Student: The target is ribonuclease VapC from Archaea.

Target sequence: MLVDSFAWLEYFMGTEKGERVKEVVESNIKLYTSPIVIAEIYSKSLRTDGRAEERRDFIVKRCAIIPIDEEIAVESAKIHAEAKKSMGDFGLADAFVLASARFKNVKVLTGDPHFKDFLESIML

Starting nanobody sequence: EVQLVESGGGLVQPGGSLRLSCAASGFILSLYVMSWVRQAPGKGLEWIGRIGFFGRTEYNPSLKSLVTISRDNSKNTLYLQMNSLRAEDTATYYCARHAFFGLEMDYWGQGTTVTVSS

Here is the predicted structure of the unmutated complex.
Amino acid sequence: MLVDSFAWLEYFMGTEKGERVKEVVESNIKLYTSPIVIAEIYSKSLRTDGRAEERRDFIVKRCAIIPIDEEIAVESAKIHAEAKKSMGDFGLADAFVLASARFKNVKVLTGDPHFKDFLESIML
Amino acid sequence: EVQLVESGGGLVQPGGSLRLSCAASGFILSLYVMSWVRQAPGKGLEWIGRIGFFGRTEYNPSLKSLVTISRDNSKNTLYLQMNSLRAEDTATYYCARHAFFGLEMDYWGQGTTVTVSS
């Protein structure tokens, strides 16, 4: 399962949706993340409460990181181009997350509504 | 306009091999899950297999040893390799595209006919 930035933020902030993420994080389920997700969490943490290094350390100890190579980048570009036809605000970062999940053949745990129509999504 | 055009069908002897092609236009083939489906005369549709993201394939277990699905992204073309052909493999063969947001097949080709006969 790939845990996206939305899910991680809910988890770290201790929200109601974050409790659902906690159940997954505290299980023995294999978790993945992306360098994109790490960057988003680190940036957000720096801009809010400064706990960026603590959160980064937790994520990298709990997750296997899916590297971004050329193959994932090209798949991300294809997803982004197609998804923007119906979701004009679908971001390239979302496309990288989805392409990474497809590469490992896993689902994305997210509350981001941009993902709701993808078969690869598990919505919080 | 989305189009799928199958080719490569014809008459082949039992035990022979054949490669079918499906030329796609109006969309990027590698972005979609693609299936091959066949219909024997007087029979229902039989799913052969699919190729999806990163070139991963899945096959009907009863056909798995006889068929191989591949694609050439530079030609936007899907292939079905069939080996050790038997009379029961006589059918019209279709390629189909799965929807971007689902499992349903939203576009089909016209089909190409394979006849296996001595």

Tutor: All structures and binding effects here are computed, not measured, and may be mistaken.

Student: The first round changes the binder from S to A at position 30 in CDR1 and F to Y at position 53 in CDR2. S30 hydrogen-bonds to target K78, and F53 rests against target R102. What happens?

Tutor: Predicted binding is reduced, so the starting design remains the parent sequence, the best so far and the base for further mutations. The variant cannot be placed reliably on the target, leaving its contacts unknown. Removing the serine hydroxyl or adding one to the ring could be responsible.

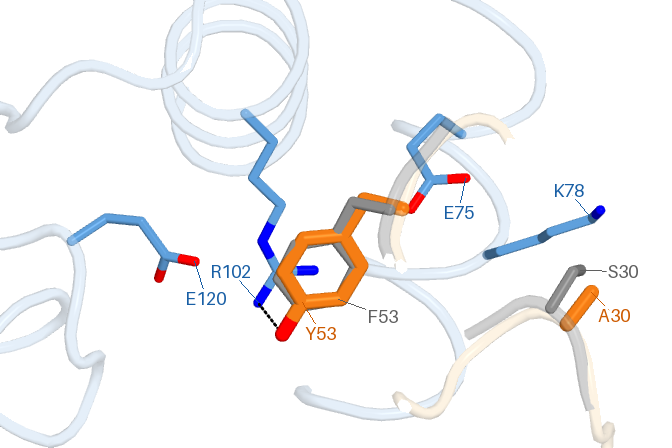
S to A at position 30 and F to Y at position 53, with old side chains gray, new ones orange, and target E75, K78, R102 and E120 blue. Only one of the repeated predictions is pictured each time, with dashes for its possible hydrogen bonds; some don't hold up in repeat predictions, and the text doesn't count them.

Student: What about Y to F at position 32 in CDR1, with F to K at position 101 in CDR3? Y32 hydrogen-bonds to target E82, while F101 touches target loop residues M87, D117 and F118.

Tutor: The pair is computed to be favorable, and both mutations enter the parent sequence. F32 lies against target E82 without the hydrogen bond, and K101 keeps target D117 and F118 but leaves M87. Lysine may suit the acidic D117, though no salt bridge appears and neither mutation can take the credit alone.

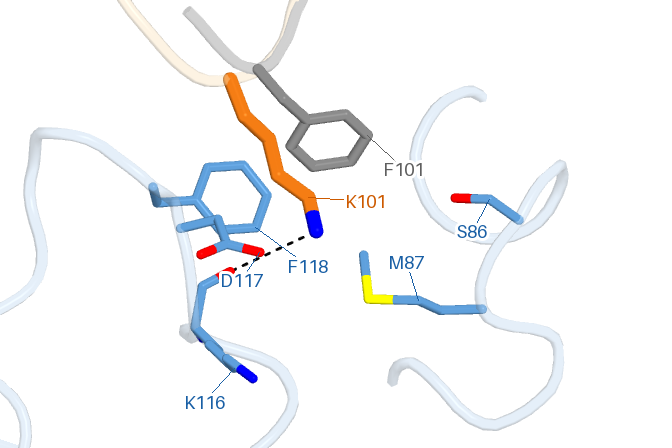
F to K at position 101, beside target M87, D117 and F118.

Student: Next come F to T at position 32 and F to A at position 53. These rings touch target E82 and R102, respectively.

Tutor: That variant is predicted to bind far worse and is dropped. No trustworthy complex emerges. Both replacements are much smaller than phenylalanine, so lost packing is a plausible cause.

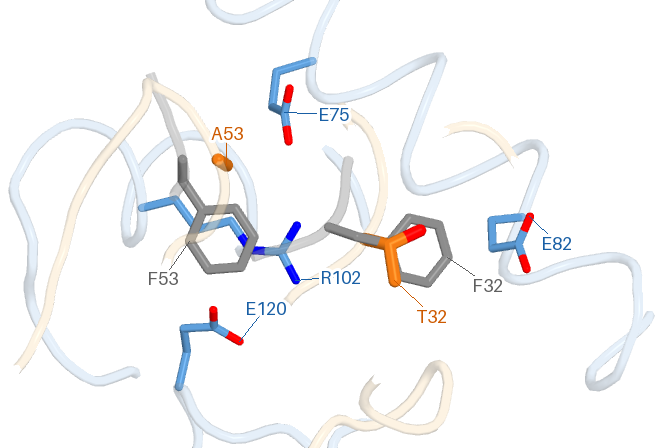
F to T at position 32 and F to A at position 53, with target E82 and R102.

Student: In CDR3, F100 contacts target E82, A83 and F118, and L103 contacts target L119. How do F to L at position 100 and L to Y at position 103 fare?

Tutor: Predicted binding is greatly reduced, and the parent sequence stays. The binder's placement is uncertain, so I can only suggest that leucine fills the ring's space poorly, or that tyrosine is too bulky beside target L119.

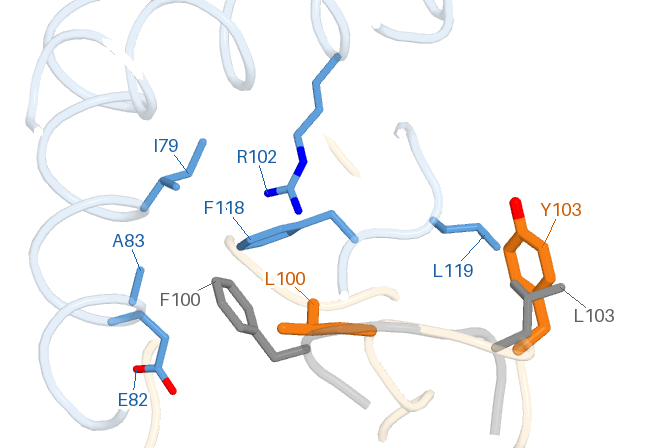
F to L at position 100 and L to Y at position 103, near target E82, A83, F118 and L119.

Student: And S to G at position 30 with L to F at position 31? S30 has its hydrogen bond to target K78, and L31 sits on the target helix at K78, I79 and E82.

Tutor: Predicted binding is essentially unchanged, so neither is kept. G30 only grazes target K78, and F31 retains K78 alone. Binder I28 loses target K78, binder R56 loses target N105, and binder R71 comes near the like-charged target K78. Meanwhile, binder F54 gains target I72, and binder K101 forms a backbone hydrogen bond with target L119. The gains and losses may cancel.

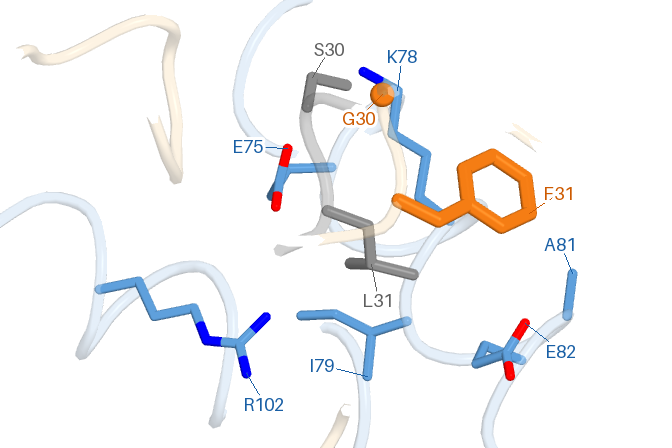
S to G at position 30 and L to F at position 31, alongside target K78, I79 and E82.

Student: This round pairs K to L at position 101 with G to F at position 102. K101 lies against target D117 and F118, while G102 just brushes target D117 and L119.

Tutor: By the model, this variant is much less likely to bind, and it is set aside with no dependable structure. A large ring replacing glycine could crowd the target loop or distort CDR3, and losing lysine's charge may also matter.

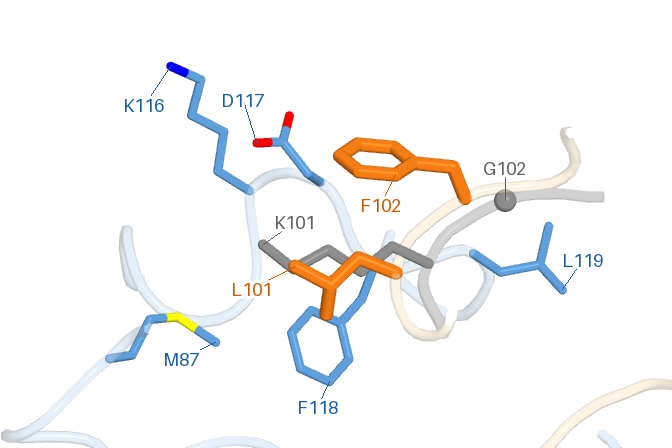
K to L at position 101 and G to F at position 102, facing target D117, F118 and L119.

Student: What does K to A at position 101 do alone, given the lysine's contacts with target D117 and F118?

Tutor: It is computed to be unfavorable, so lysine stays. A101 still touches both residues and adds a backbone hydrogen bond with target L119, so the contacts do not explain the decline. Lysine's length, or its charge near target D117, may contribute.

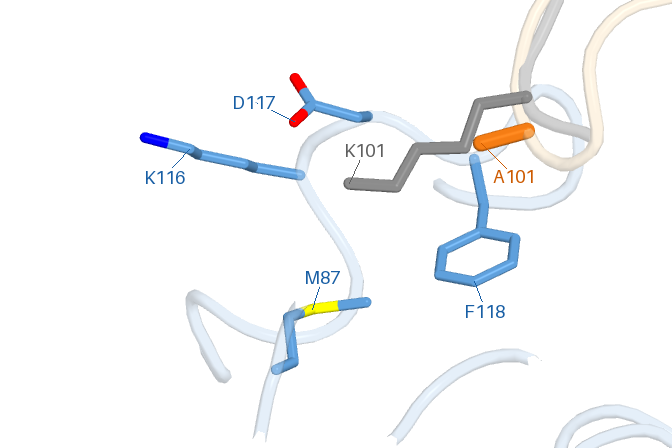
K to A at position 101, with target M87, K116, D117 and F118.

Student: How about S to E at position 30, replacing the serine that hydrogen-bonds to target K78?

Tutor: Predicted binding is about the same, and the parent sequence keeps serine. E30 leans on target K78 and forms a salt bridge with it, but also sits close to the negatively charged target E75. Repulsion may offset the attraction.

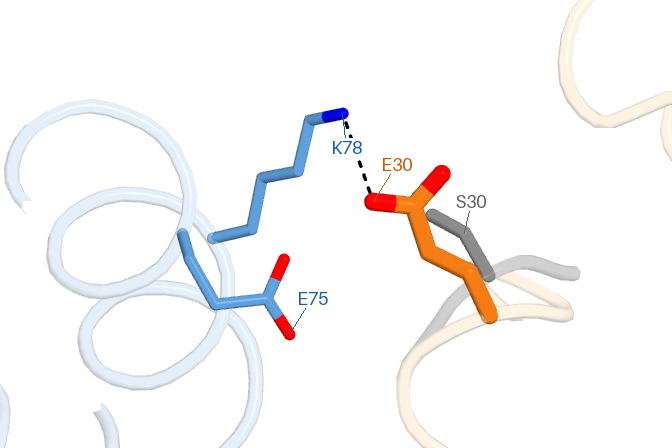
S to E at position 30, next to target E75 and K78.

Student: Now take F to I at position 53 and L to F at position 103. The old side chains meet target R102 and L119, respectively.

Tutor: Together they are computed to be strongly unfavorable and are not carried forward. The model settles on no clear arrangement. Isoleucine lacks the flat face that can lie along an arginine, and phenylalanine may fit poorly beside target L119, but these effects cannot be separated.

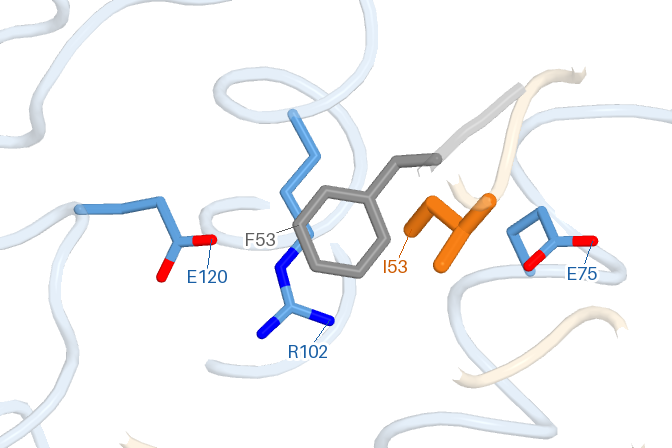
F to I at position 53, with target E75, R102 and E120.

Student: What of F to T at position 53 with G to P at position 102? F53 covers target R102, and binder G102 makes only glancing contact with target D117 and L119.

Tutor: This design is predicted to bind much worse, so the parent sequence holds. There is no reliable complex to inspect. Threonine offers less packing surface, and proline may forbid a backbone shape that glycine allows.

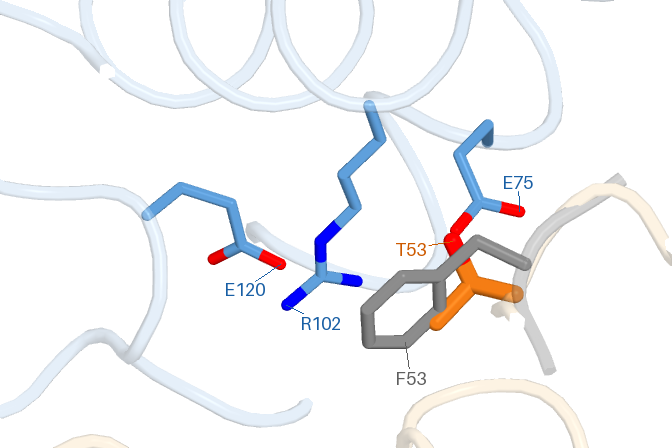
F to T at position 53, near target E75, R102 and E120.

Student: In CDR2, R56 hydrogen-bonds to the backbone of target R102 and F103 and touches target N105. Binder L103 meets target L119. What follows from R to G at position 56 and L to I at position 103?

Tutor: Predicted binding is reduced, and both are discarded. G56 has no lasting contact with the target, whereas I103 still reaches target L119 and binder G102 gains a backbone hydrogen bond with target D117. Losing the arginine's hydrogen bonds seems the likelier cause, although isoleucine could share the blame.

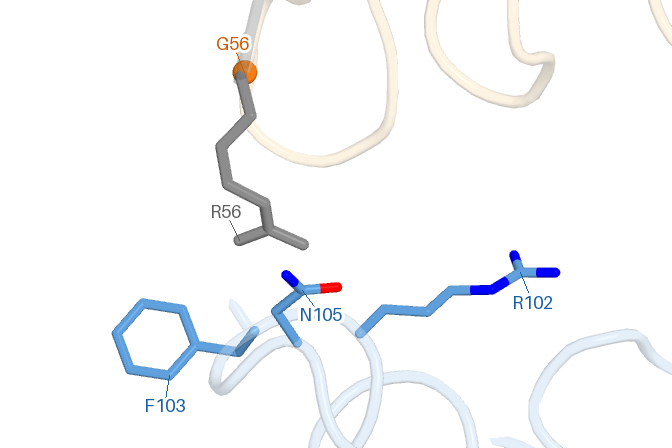
R to G at position 56, beside target R102, F103 and N105.

Student: Suppose L to I at position 103 comes with F to R at position 100. The leucine touches target L119, and the ring sits among target E82, A83 and F118.

Tutor: That combination is far less likely to bind, by the model, and is not adopted. Its contacts cannot be assigned with confidence. Despite the nearby target E82, a charged side chain may be ill suited to the nonpolar A83 and F118.

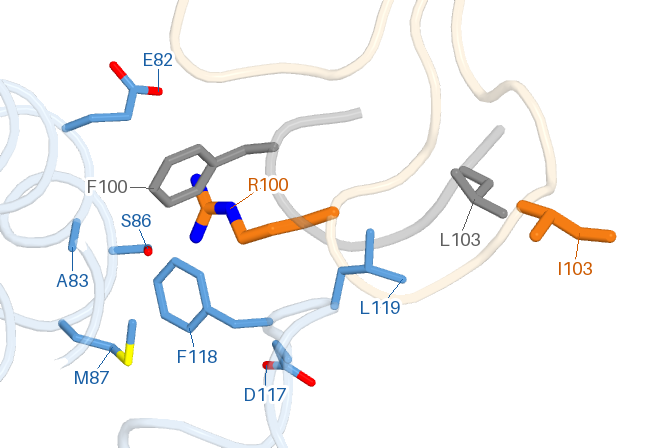
F to R at position 100 and L to I at position 103, with target E82, A83, F118 and L119.

Student: And F to I at position 100 by itself, at that same patch of target E82, A83 and F118?

Tutor: Predicted binding is sharply reduced, with no convincing bound structure, so F100 stays. Here the loss belongs to a single mutation. Hydrophobicity alone seems insufficient: the ring's size and flatness probably matter, which also fits the leucine and arginine variants.

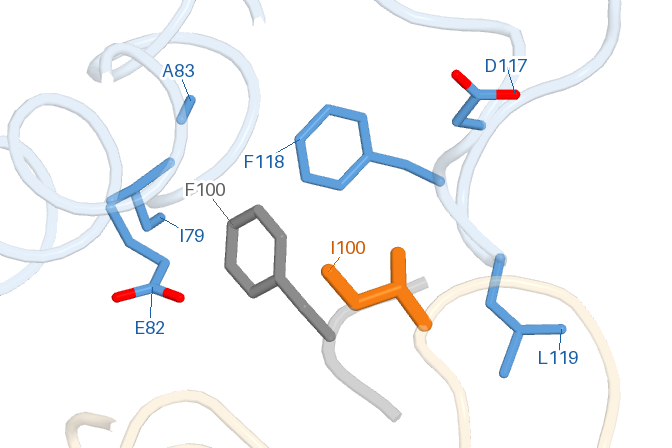
F to I at position 100, among target I79, E82, A83 and F118.

Student: What about L to V at position 31, where leucine lies against target K78, I79 and E82?

Tutor: Predicted binding is greatly improved, and V31 joins the parent sequence. It keeps those contacts, and its backbone hydrogen-bonds to target R102. Binder G26 and I28 gain backbone hydrogen bonds to target K85 and E82, respectively, and I28 also packs against E82, although binder S30 loses its bond to target K78. A side chain that branches close to the backbone may let CDR1 settle more snugly on the helix.

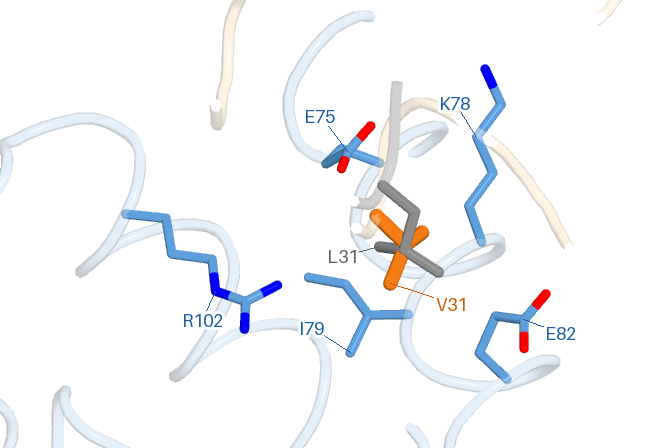
L to V at position 31, with target K78, I79, E82 and R102.

Student: Next are I to F at position 28 and V to I at position 31. I28 touches target K78 and E82, with a backbone hydrogen bond to E82. V31 touches target K78, I79 and E82, with its backbone bond to R102.

Tutor: This variant is predicted to bind better and becomes the parent sequence. F28 contacts only target K78, while I31 keeps everything valine had and adds target E75. Isoleucine shares valine's beta branching and reaches farther, which may help, but the new ring could also contribute.

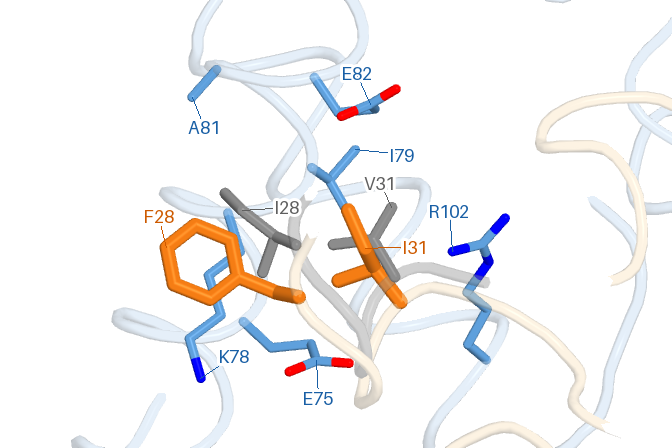
I to F at position 28 and V to I at position 31, alongside target E75, K78, I79, E82 and R102.

Student: Which design ranks highest overall?

Tutor: That one, which is predicted to bind far better than the start and has a confidently modelled interface. It carries I to F at position 28, L to I at position 31, Y to F at position 32 and F to K at position 101.

Its sequence is: EVQLVESGGGLVQPGGSLRLSCAASGFFLSIFVMSWVRQAPGKGLEWIGRIGFFGRTEYNPSLKSLVTISRDNSKNTLYLQMNSLRAEDTATYYCARHAFKGLEMDYWGQGTTVTVSS

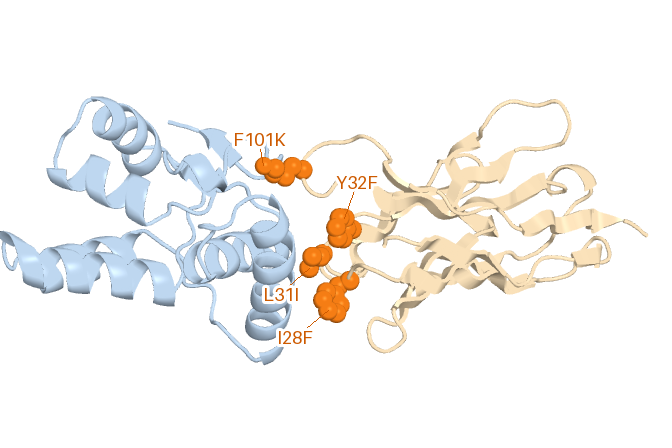
The whole final complex, with the target pale blue, the binder pale orange, and side chains that differ from the start as orange spheres.

Student: So what does this target want from a binder?

Tutor: In CDR1, the predictions favor valine or isoleucine at position 31, against the target helix bearing K78, I79 and E82. Phenylalanines at 28 and 32 fit alongside, though neither is assessed alone. Position 30 tolerates serine or glutamate.

In CDR2, they favor keeping F53 against target R102 and R56 bonded to the target backbone, on evidence from paired mutations. Binder F54, never varied, contacts target E71, E75, R102 and F103.

In CDR3, they favor phenylalanine at 100 against target E82, A83 and F118, and lysine at 101 beside target D117. They argue against isoleucine at 100 and alanine at 101. Less certainly, since these changes come in pairs, they disfavor leucine or arginine at 100, a bulky or rigid replacement for binder G102, and replacing binder L103 where it meets target L119.